Side-chain edits to a nanobody against a Sphingobacterium XRE family regulator

A binder at this site must engage a surface where small residues and exposed backbone lie beside charged helical side chains. The target is a DNA-binding XRE family transcriptional regulator from Sphingobacterium, possibly one domain of it. All structures and outcomes here are computed rather than measured, and real binding may differ.

Target sequence: MKIGNTIKGLRKSQGLNQSELSEKAGITQTALSQIEGNKKFPSQNTLEAISAALGVTNAAIYIMSATVDDVPAENRETFKKVYPSLKNMLEELFIS

Starting nanobody: EVQLVESGGGLVQAGGSLRLSCVASGISSFRRNTAWYRQPPGNERDWVATINYRGTFYADSVKGRFTVSRDNAKNTLYLQMNSLEPEDTATYYCWDGRYKIWGQGTLVTVSS

The predicted pose of the binder on its target:
Amino acid sequence: MKIGNTIKGLRKSQGLNQSELSEKAGITQTALSQIEGNKKFPSQNTLEAISAALGVTNAAIYIMSATVDDVPAENRETFKKVYPSLKNMLEELFIS
Amino acid sequence: EVQLVESGGGLVQAGGSLRLSCVASGISSFRRNTAWYRQPPGNERDWVATINYRGTFYADSVKGRFTVSRDNAKNTLYLQMNSLEPEDTATYYCWDGRYKIWGQGTLVTVSS
Repeated sequence: MKIGNTIKGLRKSQGLNQSELSEKAGITQTALSQIEGNKKFPSQNTLEAISAALGVTNAAIYIMSATVDDVPAENRETFKKVYPSLKNMLEELFIS
Repeated sequence: EVQLVESGGGLVQAGGSLRLSCVASGISSFRRNTAWYRQPPGNERDWVATINYRGTFYADSVKGRFTVSRDNAKNTLYLQMNSLEPEDTATYYCWDGRYKIWGQGTLVTVSS
């Protein structure tokens, strides 16, 4: 699961740089950079602040962050077939 | 087709106030993530203020002076700008997160 990639993608889609999102979320730019680089996992409160600033829920961030490595080996081929379509549907429901 | 049209810009003296409007046409409303940005002359576009279902958010440079709001009945996003400074001189753009579109901009010039 690489929630940093999802946060970075959502930030860029809104035309925000790291300084602006970190300011909006009330965290340091260094903390945001480490989170987006998948070097640090945010606390629940920090993730809530980031998701609020991005206008999404924590659930949306988790759902959009799933990778094949999150899936048991025997189900990975099914994941690869199904998840791209499922992700598109979930993005329609959860992202403004 | 959804379009965003900003208005209310103009020339104002430092310390003055302006209210910018952004009207959405074509479809529905500013219900989700919507924002104001500005582009000072010769510079990159900067985030100013956001309103979404989680609340309102402001850049530190405008906090306490600017207020973002919206009127869903009129499909209009507002930016009330008080205590204007020459550094607030910029073209102001509205942005809609649902359709990921920008308005054409309205120029605000603050003279000292």

Numbering is sequential along each chain, not an antibody scheme. In the starting model, binder framework residues Y37, W47 and D60 meet the target between Q14 and K24. CDR2 reaches across target K24 and A52 to V56, while binder N33 in CDR1 hydrogen-bonds to the backbone of target L54. Each mutant is built from, and compared with, the best design so far, called the incumbent. All edits are to the binder.

R98K in CDR3 leaves the ranking essentially unchanged. Arginine only grazes target S96, whereas lysine rests against it. The charge is conserved and the closer contact brings no evident benefit, so the starting design remains the incumbent.

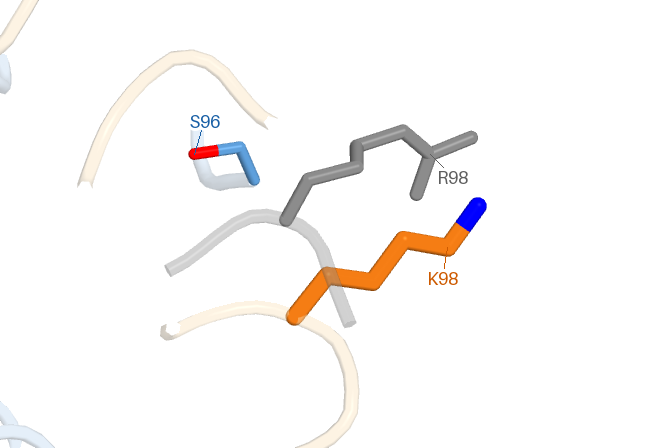
R98K beside target S96, with the old side chain gray, the new one orange and the target blue. These views use one predicted model apiece and draw its polar contacts as dashes; the text goes by what most predictions agree on, which may be fewer bonds.

A59R in CDR2 gives a large predicted gain and is carried forward. Alanine brushes target E23, while arginine lightly contacts both E20 and E23. Such slight contacts hardly explain the gain, but a positive charge may ease the repulsion between these glutamates and binder D46 and D60.

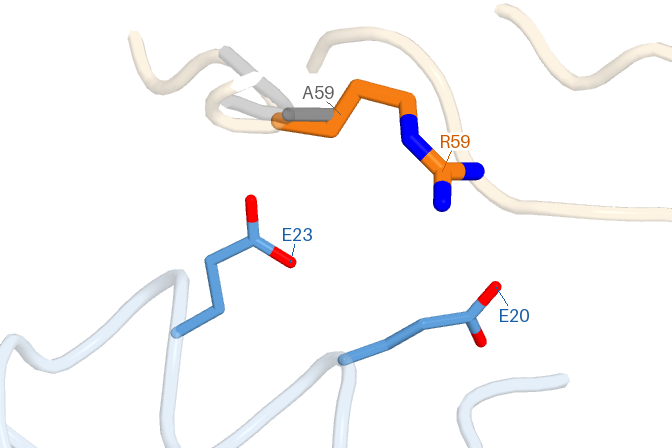
A59R with target E20 and E23.

R54E/F57W is strongly disfavored by the calculation. In the incumbent, binder R54 forms a salt bridge with target E48, lies against A52 and G55, and hydrogen-bonds to the V56 backbone. Binder F57 covers target K24, A52 and A53. The mutant cannot be placed reliably; charge repulsion, the larger ring or both could be responsible.

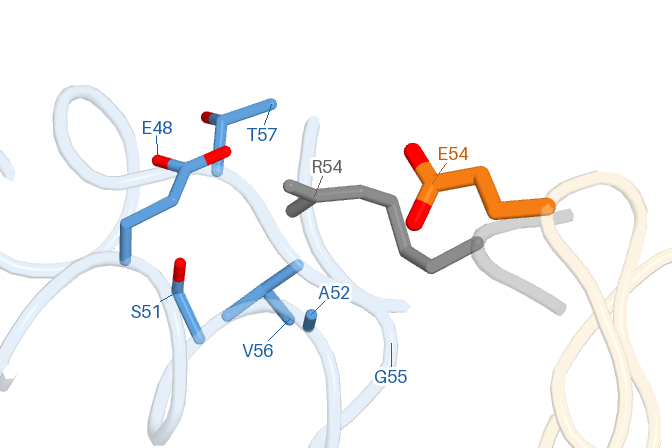
R54E laid onto the incumbent's pose, near target E48, A52 and V56.

Y53E/F57D ranks far worse. Binder Y53 normally rests on target G55, and F57 on the patch around target A53. No dependable pose remains, plausibly because carboxylates are poor substitutes for aromatic rings against largely nonpolar surfaces.

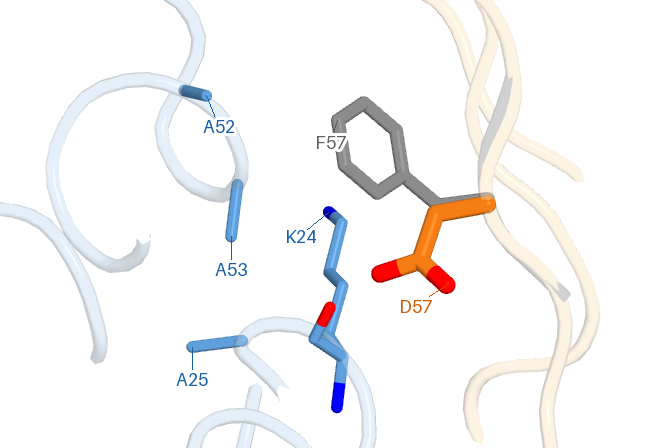
F57D overlaid on the incumbent's pose, with target K24, A52 and A53.

For N33L/W95L, the predicted effect is negative. Leucine cannot replace binder N33's hydrogen bond to the target L54 backbone, although binder L95 retains the tryptophan's contact with target Q14. Binder Y37 loses target L16, while binder R98 gains a salt bridge to target E92 and binder K100 meets target S13. These additions apparently fail to offset the losses.

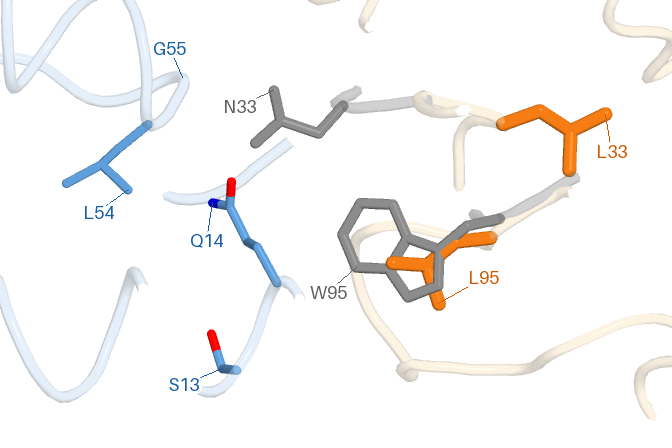
N33L and W95L with target S13, Q14, L54 and G55.

R54G/R59S brings a large predicted loss. It removes both the salt bridge to target E48 and the positive charge near target E20 and E23, and glycine may also loosen CDR2. The binder's placement becomes uncertain, and neither edit can be singled out.

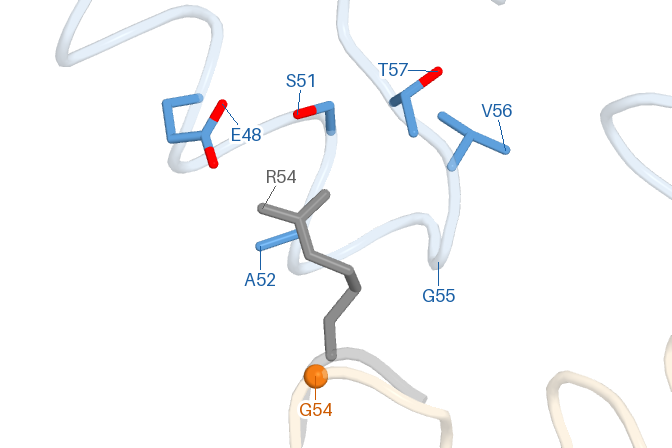
R54G superposed on the incumbent's pose, near target E48, A52 and G55.

R54E/R59A is expected to be a much weaker binder. It amounts to the starting design with R54E alone, yet lacks that design's defined pose. This suggests that an acid is poorly tolerated where arginine paired with target E48, beyond the cost of giving up binder R59.

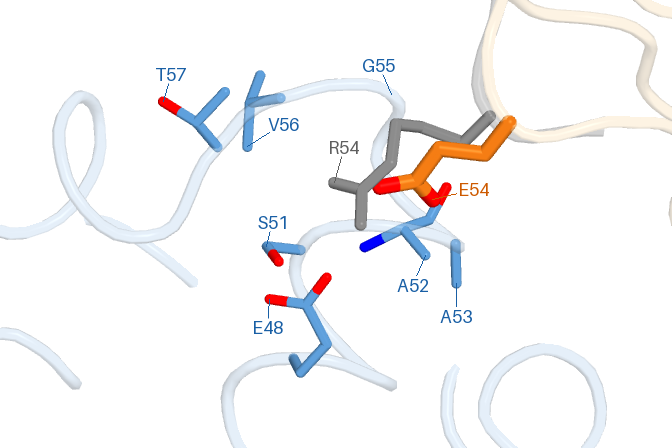
R54E laid onto the incumbent's pose, with target E48, A52, A53 and V56.

The calculation heavily disfavors R54I/R59K. Lysine keeps the charge that lay near target E20 and E23, but branched isoleucine can make neither of arginine's polar bonds to target E48 and V56. Without a trustworthy pose, it is unclear whether lysine alone would serve.

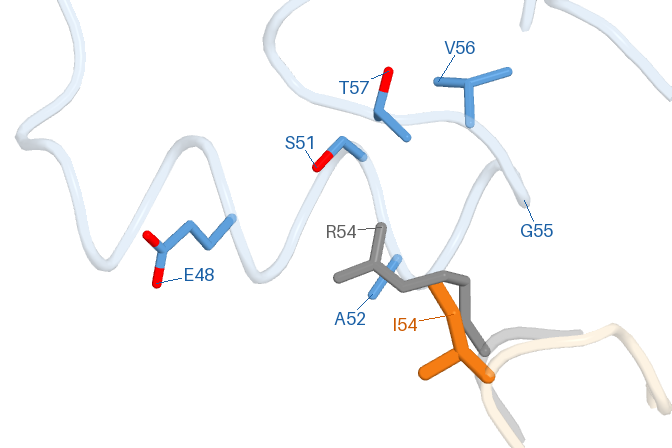
R54I with target E48, A52, G55 and V56.

T50Q/N52Y ranks far below the incumbent. Binder T50 hydrogen-bonds to target K24, and binder N52 bonds to the target A52 backbone while touching G55. The mutant has no well-defined placement, perhaps because larger side chains cannot fit these close polar contacts.

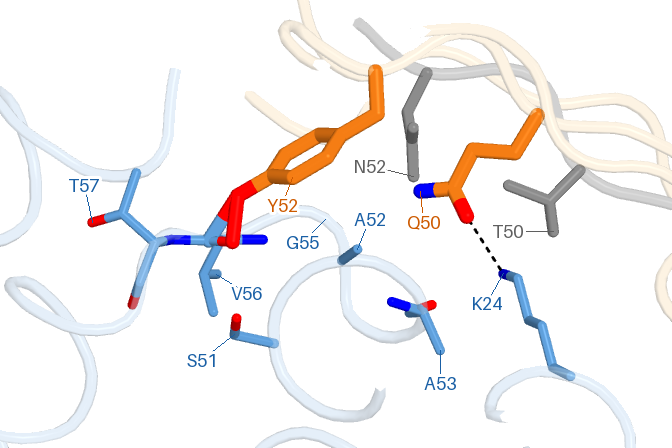
T50Q and N52Y with target K24, A52 and G55.

N33S produces a predicted loss. The shorter serine gives up the hydrogen bond to the target L54 backbone and only skims target Q14 and S96. Binder R32 trades its bond to the target S96 backbone for a salt bridge and backbone hydrogen bond with target E92. Together with the leucine mutant, this suggests that position 33 needs asparagine's reach as well as its polarity.

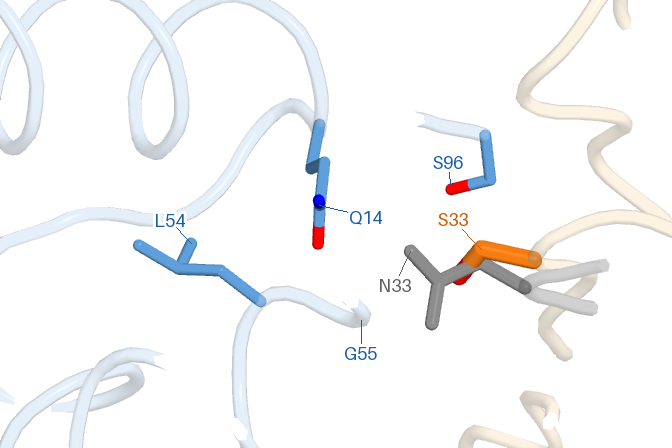
N33S with target Q14, L54, G55 and S96.

The predicted effect of Y53F/R54I is strongly negative. Phenylalanine preserves the ring that lay on target G55, while isoleucine forfeits the bonds to target E48 and V56, and no reliable complex emerges. Both mutants containing R54I fare badly, which casts suspicion on that edit without isolating it.

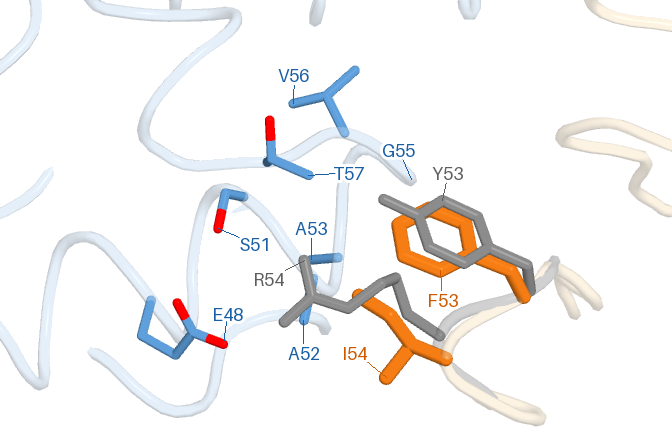
Y53F and R54I overlaid on the incumbent's pose, near target E48, G55 and V56.

R59A/Y99R ranks much worse. Removing the arginine near target E20 and E23 undoes the earlier gain. The pose also becomes uncertain, although the starting design holds one with A59. That points to an added cost from Y99R, unexplained by the contacts because binder Y99 has no steady target partner.

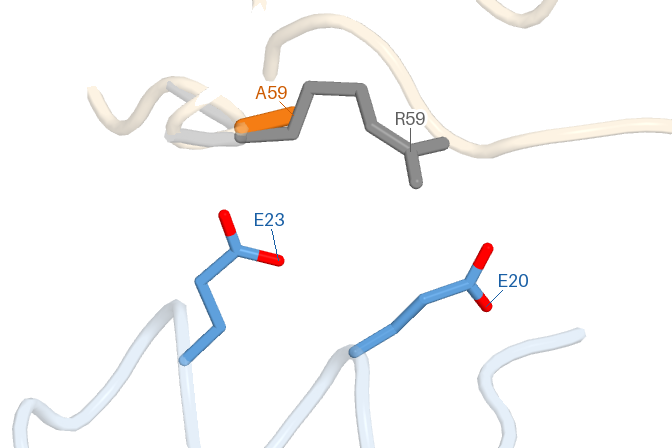
R59A with target E20 and E23.

A large predicted loss follows R32G/T50Y. Glycine removes the side chain that bonds to the target S96 backbone, and tyrosine puts a bulky ring where threonine bonds to target K24. The mutant cannot be positioned with confidence. Crowding at binder position 50 would also fit the T50Q result, but neither edit is tested alone.

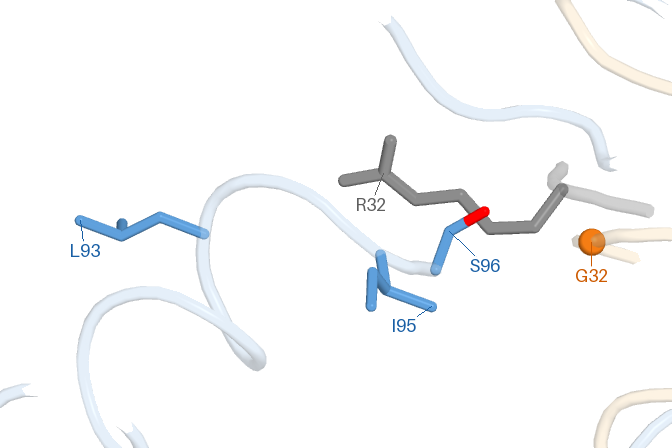
R32G with target L93, I95 and S96.

R31G/R54A is favored by the calculation and becomes the incumbent. Binder position 31 has no steady target contact before or after. Binder A54 still touches target A52 but gives up the bonds to E48 and V56. Binder Y53 now lies against target V56 and hydrogen-bonds to its backbone, while binder R32 loses its bond to target S96. The E48 salt bridge is thus dispensable here. Alanine may leave room for Y53 without glycine's flexibility, though the gain cannot be assigned to either edit.

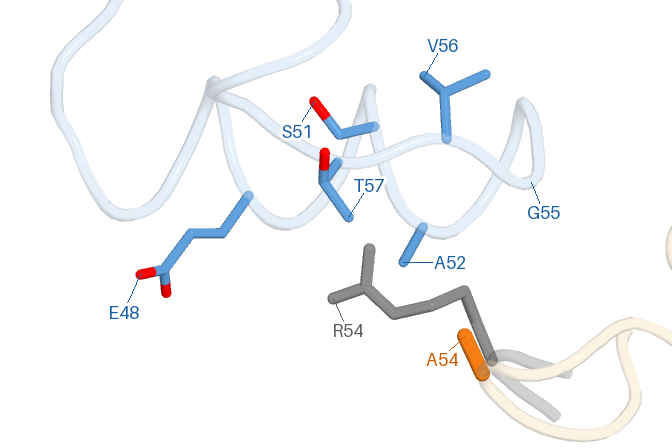
R54A with target E48, A52, G55 and V56.

N33S/Y53R is expected to bind far more weakly than the new incumbent. It replaces the side chains that bond to the backbones of target L54 and V56, leaving no credible pose. N33S is already unfavorable alone, and losing the tyrosine's packing on target G55 and V56 may add to the cost.

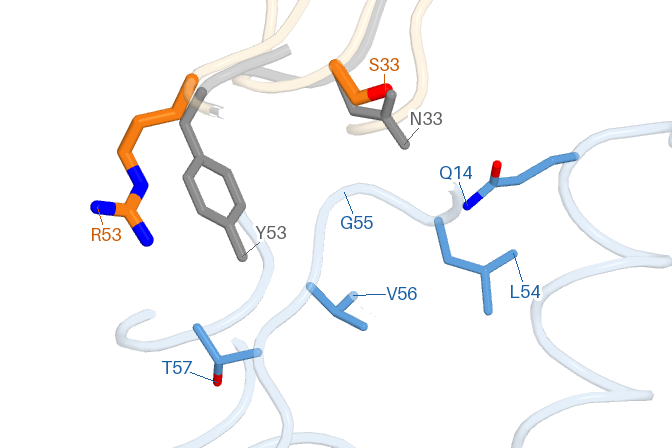
N33S and Y53R laid onto the incumbent's pose, with target L54, G55 and V56.

N52F/Y53K is strongly disfavored. Phenylalanine cannot supply asparagine's hydrogen bond to the target A52 backbone, and lysine lacks the flat ring that covers target G55 and V56. The pose is unresolved, and either change could be the cause.

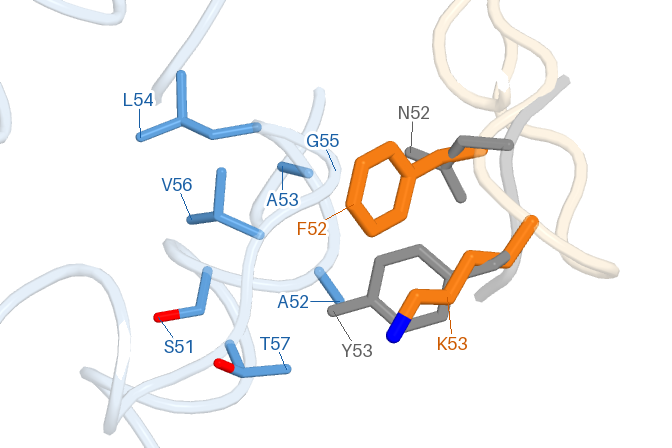
N52F and Y53K superposed on the incumbent's pose, near target A52, G55 and V56.

The best design overall carries R31G/R54A/A59R. It ranks far better than the start, and its predicted interface is moderately confident.

Final nanobody: EVQLVESGGGLVQAGGSLRLSCVASGISSFGRNTAWYRQPPGNERDWVATINYAGTFYRDSVKGRFTVSRDNAKNTLYLQMNSLEPEDTATYYCWDGRYKIWGQGTLVTVSS

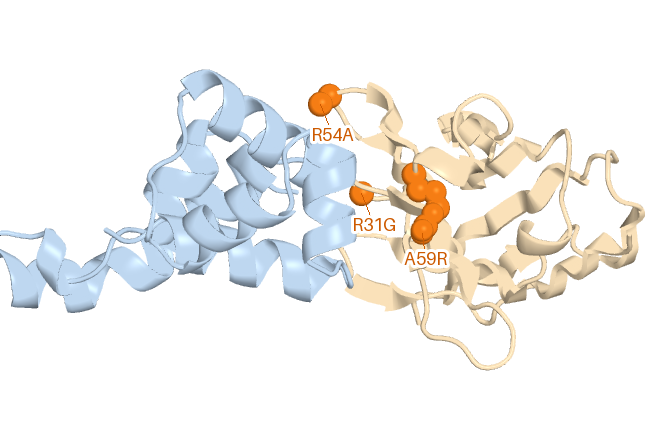
The final complex, with the target pale blue, the binder pale orange and side chains that differ from the start as orange spheres.

The predictions favor a binder that hydrogen-bonds to the target's exposed backbone: binder N33 to target L54, N52 to A52, and Y53 to V56. They also favor arginine at binder position 59, near target E20 and E23, and accept alanine at 54, at least alongside G31. A compact, polar binder T50 and aromatic F57 appear to suit the surface around target K24. Binder Y37, W47 and W95 add aromatic contacts from target Q14 to K24, though their individual importance is untested. The predictions argue against acids at binder positions 53, 54 and 57, isoleucine or glycine at 54, basic residues at 53, bulk at 50 and 52, and serine or leucine at 33. Most of these cautions rest on paired edits.